Q: The target is a putative secreted protein from Pseudonocardiaceae: MTTLRTALAVVLTSLALLAGANTAQAAINAPAVTDDYLFSKSLAQFSSIRSGSPYADQLDWSSDGCSWSPDNPFGFKFLPACHRHDFGYRNYKRQARFNETSRLRIDDNFKSDLYHQCAGNWACNRTADLYYEAVRKFGAS

The starting nanobody, numbered sequentially, is: QVQLQESGGGLVQPGGSLRLSCAASGTDFSGFINGWYRQAPGKERELVASIFSGGGKAYAESVEGRFTISRDNVKNTLYLQMNSLKPEDTAMYYCRDFTSKSWGQGTQVTVSS

This is the structural model for those sequences.
Amino acid sequence: MTTLRTALAVVLTSLALLAGANTAQAAINAPAVTDDYLFSKSLAQFSSIRSGSPYADQLDWSSDGCSWSPDNPFGFKFLPACHRHDFGYRNYKRQARFNETSRLRIDDNFKSDLYHQCAGNWACNRTADLYYEAVRKFGAS
Amino acid sequence: QVQLQESGGGLVQPGGSLRLSCAASGTDFSGFINGWYRQAPGKERELVASIFSGGGKAYAESVEGRFTISRDNVKNTLYLQMNSLKPEDTAMYYCRDFTSKSWGQGTQVTVSS
């Protein structure tokens, strides 16, 4: 009379698939990323990036819109340009890089962004010139 | 706290003229951007005219060449000169200071024959 001995259950190692995505953002070169977003991205690309607000512990994404002026005057879609202009000012200040030279560069980029939003509309371009004048006169304060 | 008071509205025939005024207290218009808005019944407020810190002016297409915004820094008063008025200009007119984001109470403009 042969007794079957069943082997002990092999404990398979649990595959703990640690989907261990660390949620903490890696340290970035904040000046280099700021300049990429400000001067190398299209305004549409910037707006898409801004909606996710990446590196929010290292970059300032806050904005009060177009501040001292209508956000979208006469239906011209200037608000995204104002968001990028605020991003430039606030991050350059945070990074101790804000001076009259860098302010001029950020303000010139703002004018370019506004003209892009105008798509050649002459009344829109004239309004953009007035917005540029305002930031040149009062943006340093 | 800024206070804004509009005046100069009224009833006028098509082709007529009106001059709206907005007196400010508690702020100084001369240093910043100001504007006139209007709201027709059943519509949202729309920007009609703006005057910028450097004296530059911009207008809605529907009023370009007919309306003129100006500012008197001595009286701290914003103006809208409205010429060649049309029935479509019938609305409540509001001034706004964009720094304080304040509104006035409005002044009614009615253009009818």

A: All structures and outcomes here are computational predictions, not experimental measurements.

Q: What does Ser50Leu + Phe52Ile + Gly54Leu + Ala58Val do in the binder's CDR2?

A: Originally, Phe52 rests on target Leu130 and Tyr131, Ala58 meets target Phe74, Ser50 grazes that ring, and Gly54 has no stable partner. The mutant ranks about the same and is not kept. On the target, Leu50 reaches Pro70, Ile52 trades Tyr131 for Glu133, Leu54 meets Lys137, and Val58 adds Thr127 and Leu130. Binder Ser53 loses target Phe138, so gains and losses may cancel.

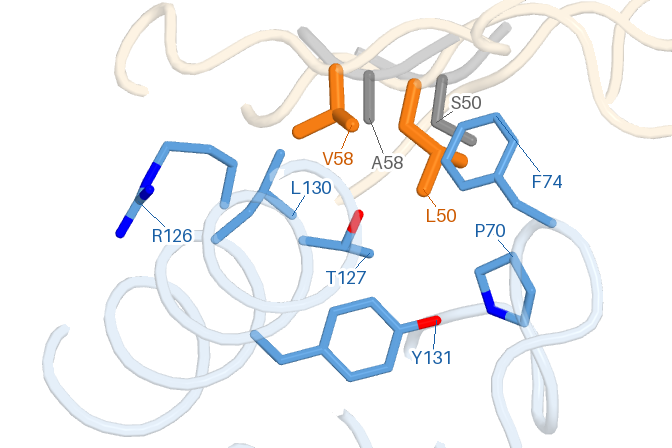
Ala58Val and Ser50Leu near target Pro70, Phe74, Thr127 and Leu130, with old side chains gray, new ones orange and target residues blue. The close-ups each come from a single predicted structure, whose polar contacts are dashed; the text follows the consensus of the predictions, so the two can differ.

Q: What about Phe52Tyr + Ser53Asp + Tyr59Ser + Phe98Val?

A: Phe52 and Ser53 cover the target's helical Leu130, Tyr131 and Phe138. In the target's loop, Tyr59 brushes Phe74, while Phe98 lies against Ser69 and Pro70. This mutant ranks worse. No reliable binding arrangement emerges, so contacts cannot explain why.

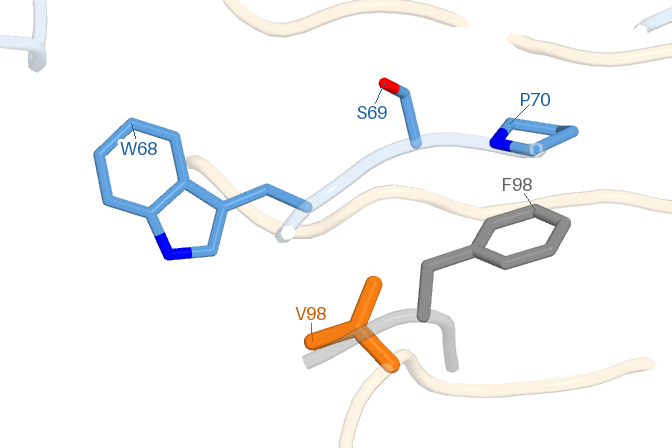
Phe98Val, overlaid on the earlier pose, beside target Trp68, Ser69 and Pro70.

Q: And Phe32Asn, in CDR1?

A: Phe32 sits against target Trp68. The calculation favors the replacement, making this the current lead. Asn32 has no lasting contact, and binder Ile33 leaves target Ser69. Those losses do not explain the gain, though removing a bulky ring might let neighboring residues settle better.

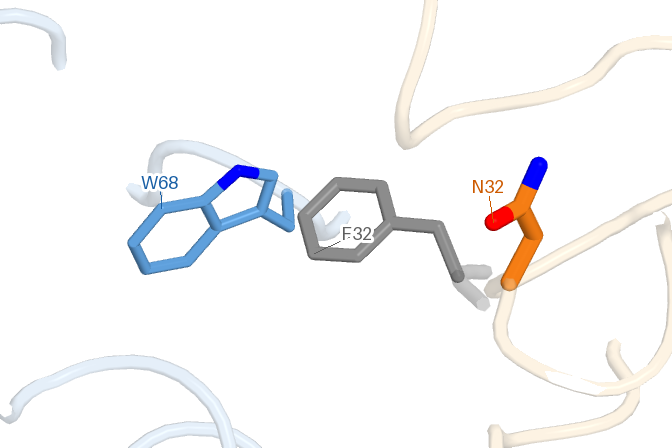
Phe32Asn beside target Trp68.

Q: What follows from adding Ile33Val + Ala58Val + Phe98Tyr + Thr99Ile?

A: Ile33 now contacts target Trp68 and Phe138, and Ala58 target Phe74. In CDR3, Phe98 covers target Ser69 and Pro70, while Thr99 skims Trp68. Predicted affinity is higher, and all four replacements are carried forward.

Tyr98 adds target Trp68, Ile99 spans Trp68 and Phe138, and Val58 adds target Thr127, while Val33 makes only light contact. Hydrogen bonds join the binder's Gly31 backbone to target Lys137 and binder Ser53 to target Glu133, and binder Lys101 forms a salt bridge with target Asp64. Better nonpolar coverage of the target's rings plausibly helps, but no single replacement can take the credit.

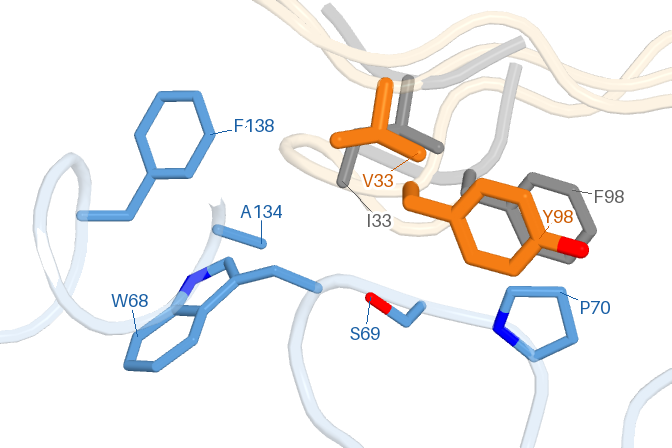
Phe98Tyr and Ile33Val with target Trp68, Ser69, Pro70, Ala134 and Phe138.

Q: How does Gly31Thr + Phe52Leu + Lys57Arg + Ile99Pro fare?

A: Gly31's backbone bonds to target Lys137, Phe52 covers target Leu130 and Tyr131, Lys57 grazes that leucine, and Ile99 meets target Trp68 and Phe138. The mutant ranks far worse than the current lead and cannot be placed with confidence. Losing the ring at 52 or constraining CDR3 with proline could contribute.

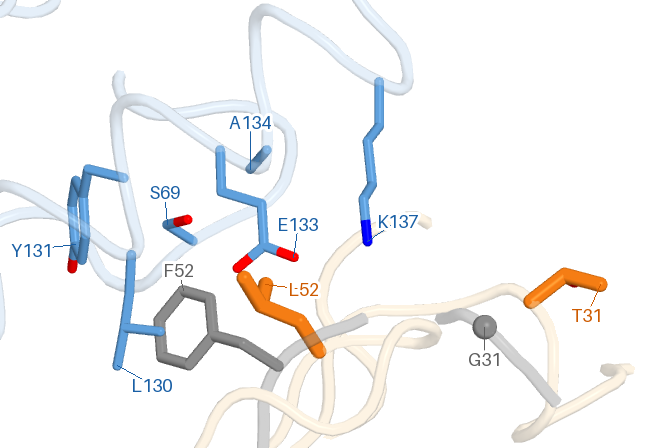
Phe52Leu and Gly31Thr near target Leu130, Tyr131 and Lys137.

Q: And Phe52Tyr + Gly54Lys + Tyr98His + Lys101Pro?

A: On the target's helix, Phe52 contacts Leu130 and Tyr131, and Gly54's backbone bonds to Glu133. On its loop, Tyr98 covers Trp68 through Pro70, and Lys101 pairs with Asp64. The calculation strongly disfavors this set and yields no dependable pose. Proline cannot supply the salt bridge, which is one possible cause among several.

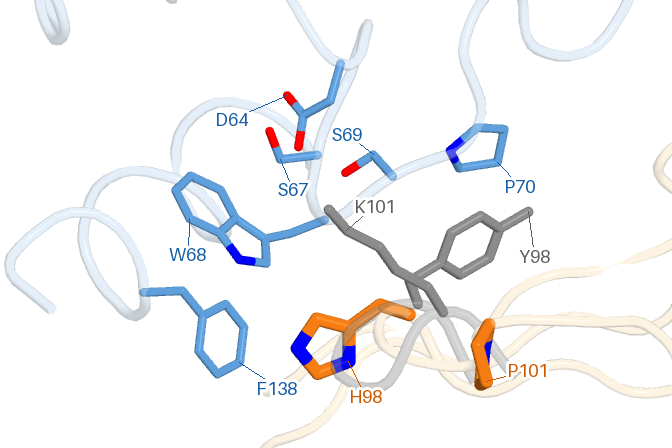
Tyr98His and Lys101Pro, overlaid on the earlier pose, near target Asp64, Trp68, Ser69 and Pro70.

Q: What does Lys57Thr do alone?

A: Lys57 only brushes target Leu130. The ranking is essentially unchanged, so the current lead stays. Thr57 lightly touches target Arg126 and Leu130, suggesting a peripheral position.

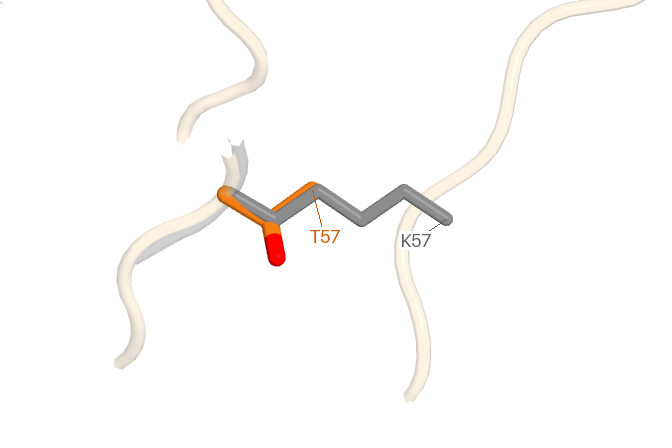
Lys57Thr, with no target residue close enough to draw.

Q: How about Val33Ile + Phe52Tyr + Tyr59Gly + Lys101Arg?

A: Val33 skims target Trp68, Ala134 and Phe138, and Tyr59 target Phe74. Phe52 lies on target Leu130 and Tyr131, and Lys101 pairs with target Asp64. Predicted affinity is about level, and the set is not adopted. Ile33 fits more closely, Arg101 preserves the salt bridge, and Tyr52 adds target Ala134 and a hydrogen bond to Ser69. Binder Ser53 and Gly54 lose their bonds to target Glu133, perhaps offsetting this.

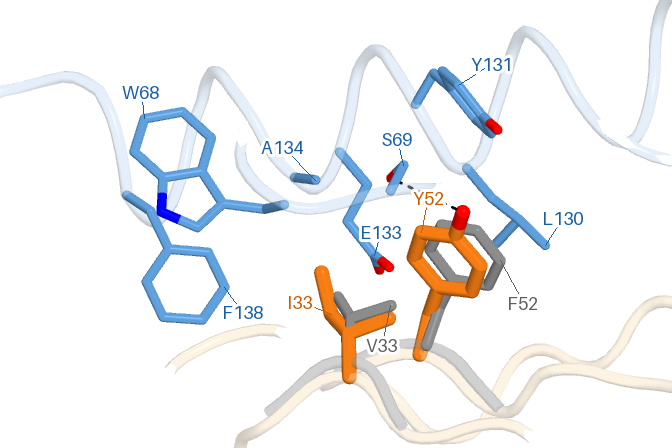
Phe52Tyr and Val33Ile among target Trp68, Ser69, Leu130, Tyr131, Ala134 and Phe138.

Q: What happens with Val33Thr + Gly54Asn + Tyr98Phe + Ile99Thr?

A: Ile99 contacts target Trp68 and Phe138, which Val33 grazes. Gly54 bonds to target Glu133, and Tyr98 covers target Trp68 through Pro70. Predicted affinity is much lower. Phe98 keeps the loop contacts and Thr33 bonds to Trp68's backbone, but Thr99 loses Phe138. Neither Asn54 nor binder Ser53 bonds to Glu133, and Ser53 also leaves target Lys137. A loosened hold on the helix is a likely cause.

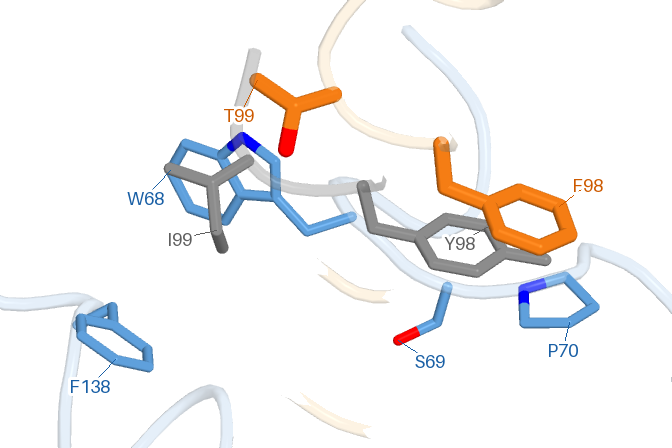
Tyr98Phe and Ile99Thr with target Trp68, Ser69, Pro70 and Phe138.

Q: And Ser53Pro + Gly54Ser + Lys57Thr?

A: Ser53 lies against target Lys137 and Phe138 and, like Gly54's backbone, bonds to target Glu133. Lys57 brushes target Leu130. This mutant ranks better and becomes the current lead.

Pro53 retains the packing, while Ser54 bonds to Glu133 through both backbone and side chain. Binder Phe52 gains target Ala134, although Gly31 loses its bond to Lys137. Proline may stiffen CDR2 while the neighboring serine takes over hydrogen bonding. Since Lys57Thr alone is neutral, the gain probably involves the other replacements.

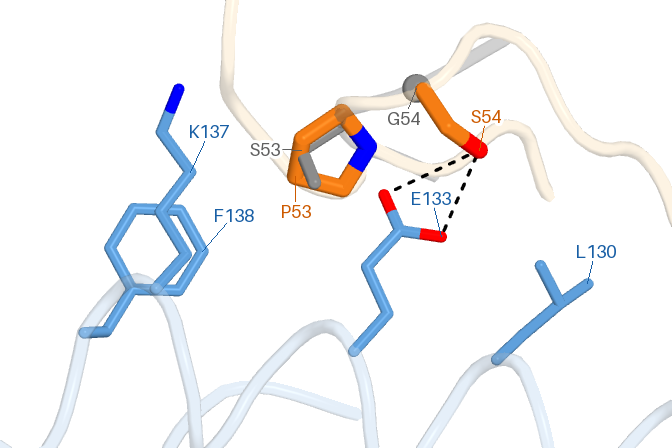
Ser53Pro and Gly54Ser beside target Leu130, Glu133, Lys137 and Phe138.

Q: What is the effect of Gly31Glu?

A: Gly31 now only skims target Lys137 and Phe138. The calculation has no clear preference, and glycine stays. Glu31 lies against Lys137 and forms a salt bridge with it, but the cost of taking water away from the charges may cancel the benefit.

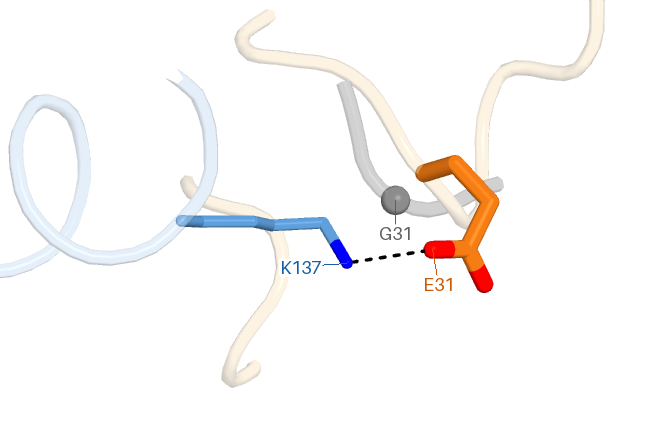
Gly31Glu beside target Lys137.

Q: How does Phe52Asp + Tyr59Phe + Tyr98Pro compare?

A: Phe52 covers target Leu130, Tyr131 and Ala134, Tyr59 grazes target Phe74, and Tyr98 lines target Trp68 through Pro70. The mutant ranks far worse, with no trustworthy placement. Putting a charge against a hydrophobic patch and removing the aromatic ring at 98 are both plausible liabilities.

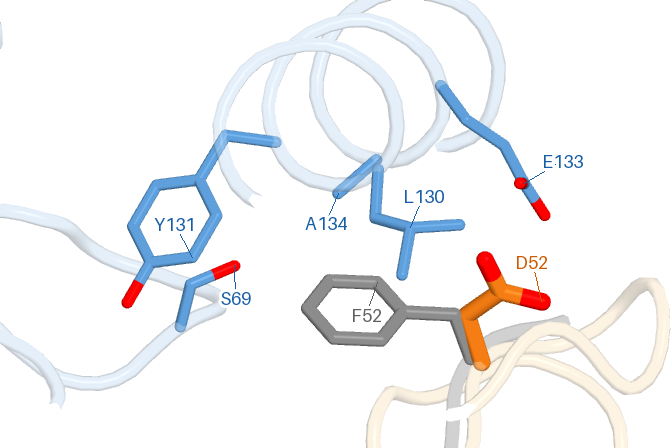
Phe52Asp, overlaid on the earlier pose, near target Leu130, Tyr131, Glu133 and Ala134.

Q: And Phe52Ser + Pro53Gly + Tyr98Ile?

A: Phe52 and Tyr98 hold those same patches, and Pro53 meets target Lys137 and Phe138. This combination is heavily disfavored by the calculation, and its binding geometry is uncertain. It may suffer from losing broad aromatic surfaces while glycine makes CDR2 more flexible.

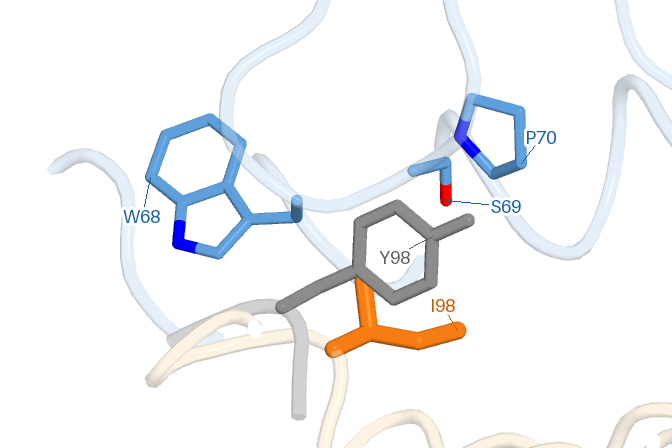
Tyr98Ile beside target Trp68, Ser69 and Pro70.

Q: What about Ile99Tyr by itself?

A: Ile99 spans target Trp68 and Phe138. Predicted affinity is far lower. Tyr99 keeps only Trp68, and binder Ser54 loses its backbone bond to target Glu133. Threonine here also misses Phe138, so the site seems to suit isoleucine's particular size and nonpolar shape.

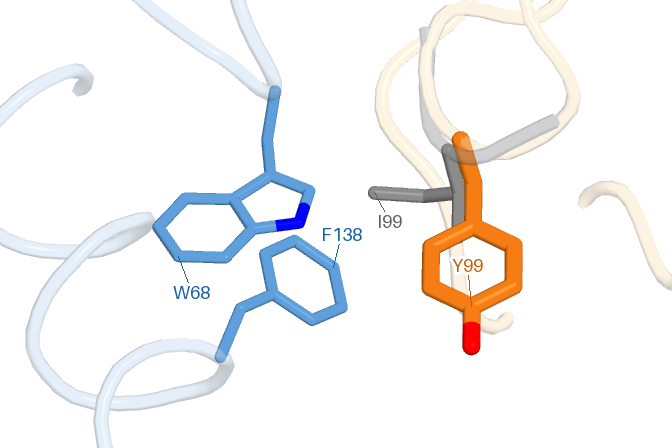
Ile99Tyr with target Trp68 and Phe138.

Q: And Lys101Asp?

A: Lys101 makes the salt bridge to target Asp64. The mutant ranks far below the current lead. Asp101 finds no steady partner, and contacts shift elsewhere: binder Ser50 bonds to target Trp68's backbone, while binder Leu47 and Val58 leave target Phe74. Repulsion between the aspartates is a likely cause, consistent with positively charged arginine preserving the bridge.

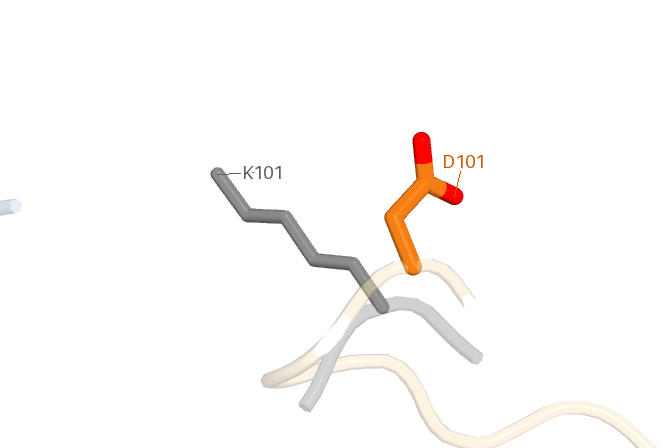
Lys101Asp, with the old binder overlaid on the new pose and no target residue near enough to draw.

Q: What does Gly31Lys do?

A: Gly31 lightly touches target Lys137 and Phe138. The calculation strongly disfavors the replacement. Lys31 makes no stable contact, and binder Leu47, Phe52 and Pro53 lose target Pro70, Ala134 and Lys137, respectively. Because glutamate is tolerated here, repulsion from Lys137 seems more likely than bulk alone.

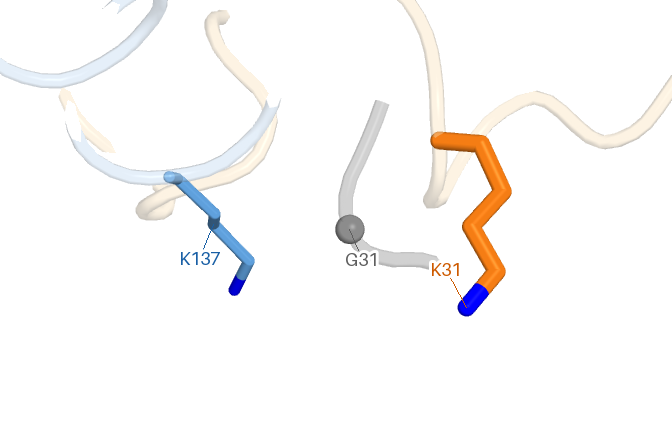
Gly31Lys near target Lys137.

Q: How about Ser50Arg + Pro53Ser + Ser54Lys + Tyr59Arg?

A: Ser50 and Tyr59 graze target Pro70 and Phe74, respectively. Pro53 rests on target Lys137 and Phe138, and Ser54 bonds to target Glu133. The mutant ranks much worse, and no convincing complex emerges. Long, positive side chains may crowd the interface, but the individual effects cannot be separated.

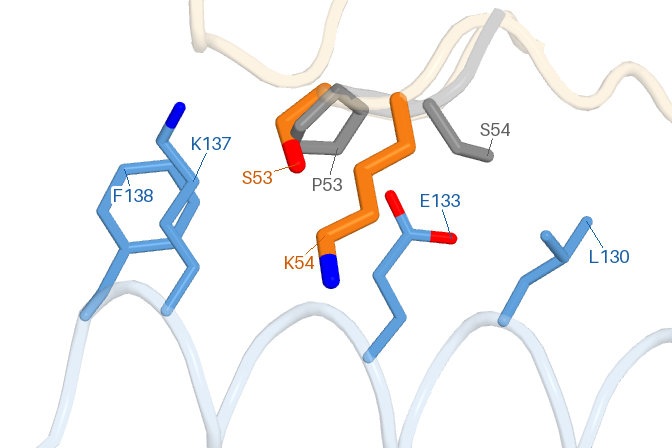
Pro53Ser and Ser54Lys, overlaid on the earlier pose, near target Leu130, Glu133, Lys137 and Phe138.

Q: Which design is best overall?

A: The one carrying Phe32Asn + Ile33Val + Ser53Pro + Gly54Ser + Lys57Thr + Ala58Val + Phe98Tyr + Thr99Ile. It ranks far better than the start, with moderate confidence in its predicted interface.

Its sequence is: QVQLQESGGGLVQPGGSLRLSCAASGTDFSGNVNGWYRQAPGKERELVASIFPSGGTVYAESVEGRFTISRDNVKNTLYLQMNSLKPEDTAMYYCRDYISKSWGQGTQVTVSS

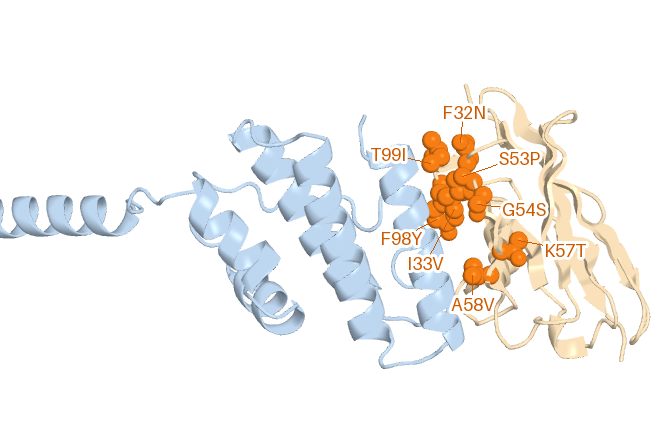
The final complex, with the target pale blue, the binder pale orange and side chains that differ from the start as orange spheres.

Q: What does this target want from a binder?

A: The predictions favor holding its helix and its loop together. On the helix, they favor an aromatic ring at binder 52 against Leu130, Tyr131 and Ala134, proline at 53 against Lys137 and Phe138, and a small hydrogen bond donor at 54 for Glu133.

On the target's loop, they favor an aromatic residue at binder 98 over Trp68 through Pro70, and a positive charge at 101 for Asp64. Binder Val58 and framework Leu47 and Ala60 supply nonpolar surface around target Phe74, while binder Ile99 links loop and helix through Trp68 and Phe138.

The clearest things to avoid are lysine at binder 31, tyrosine at 99 and aspartate at 101, and asparagine is preferred to phenylalanine at 32. Mutants lacking the aromatic ring at 52 or 98 mostly rank worse, though always alongside other replacements. Extra contacts at peripheral positions such as 31 do not necessarily raise predicted affinity.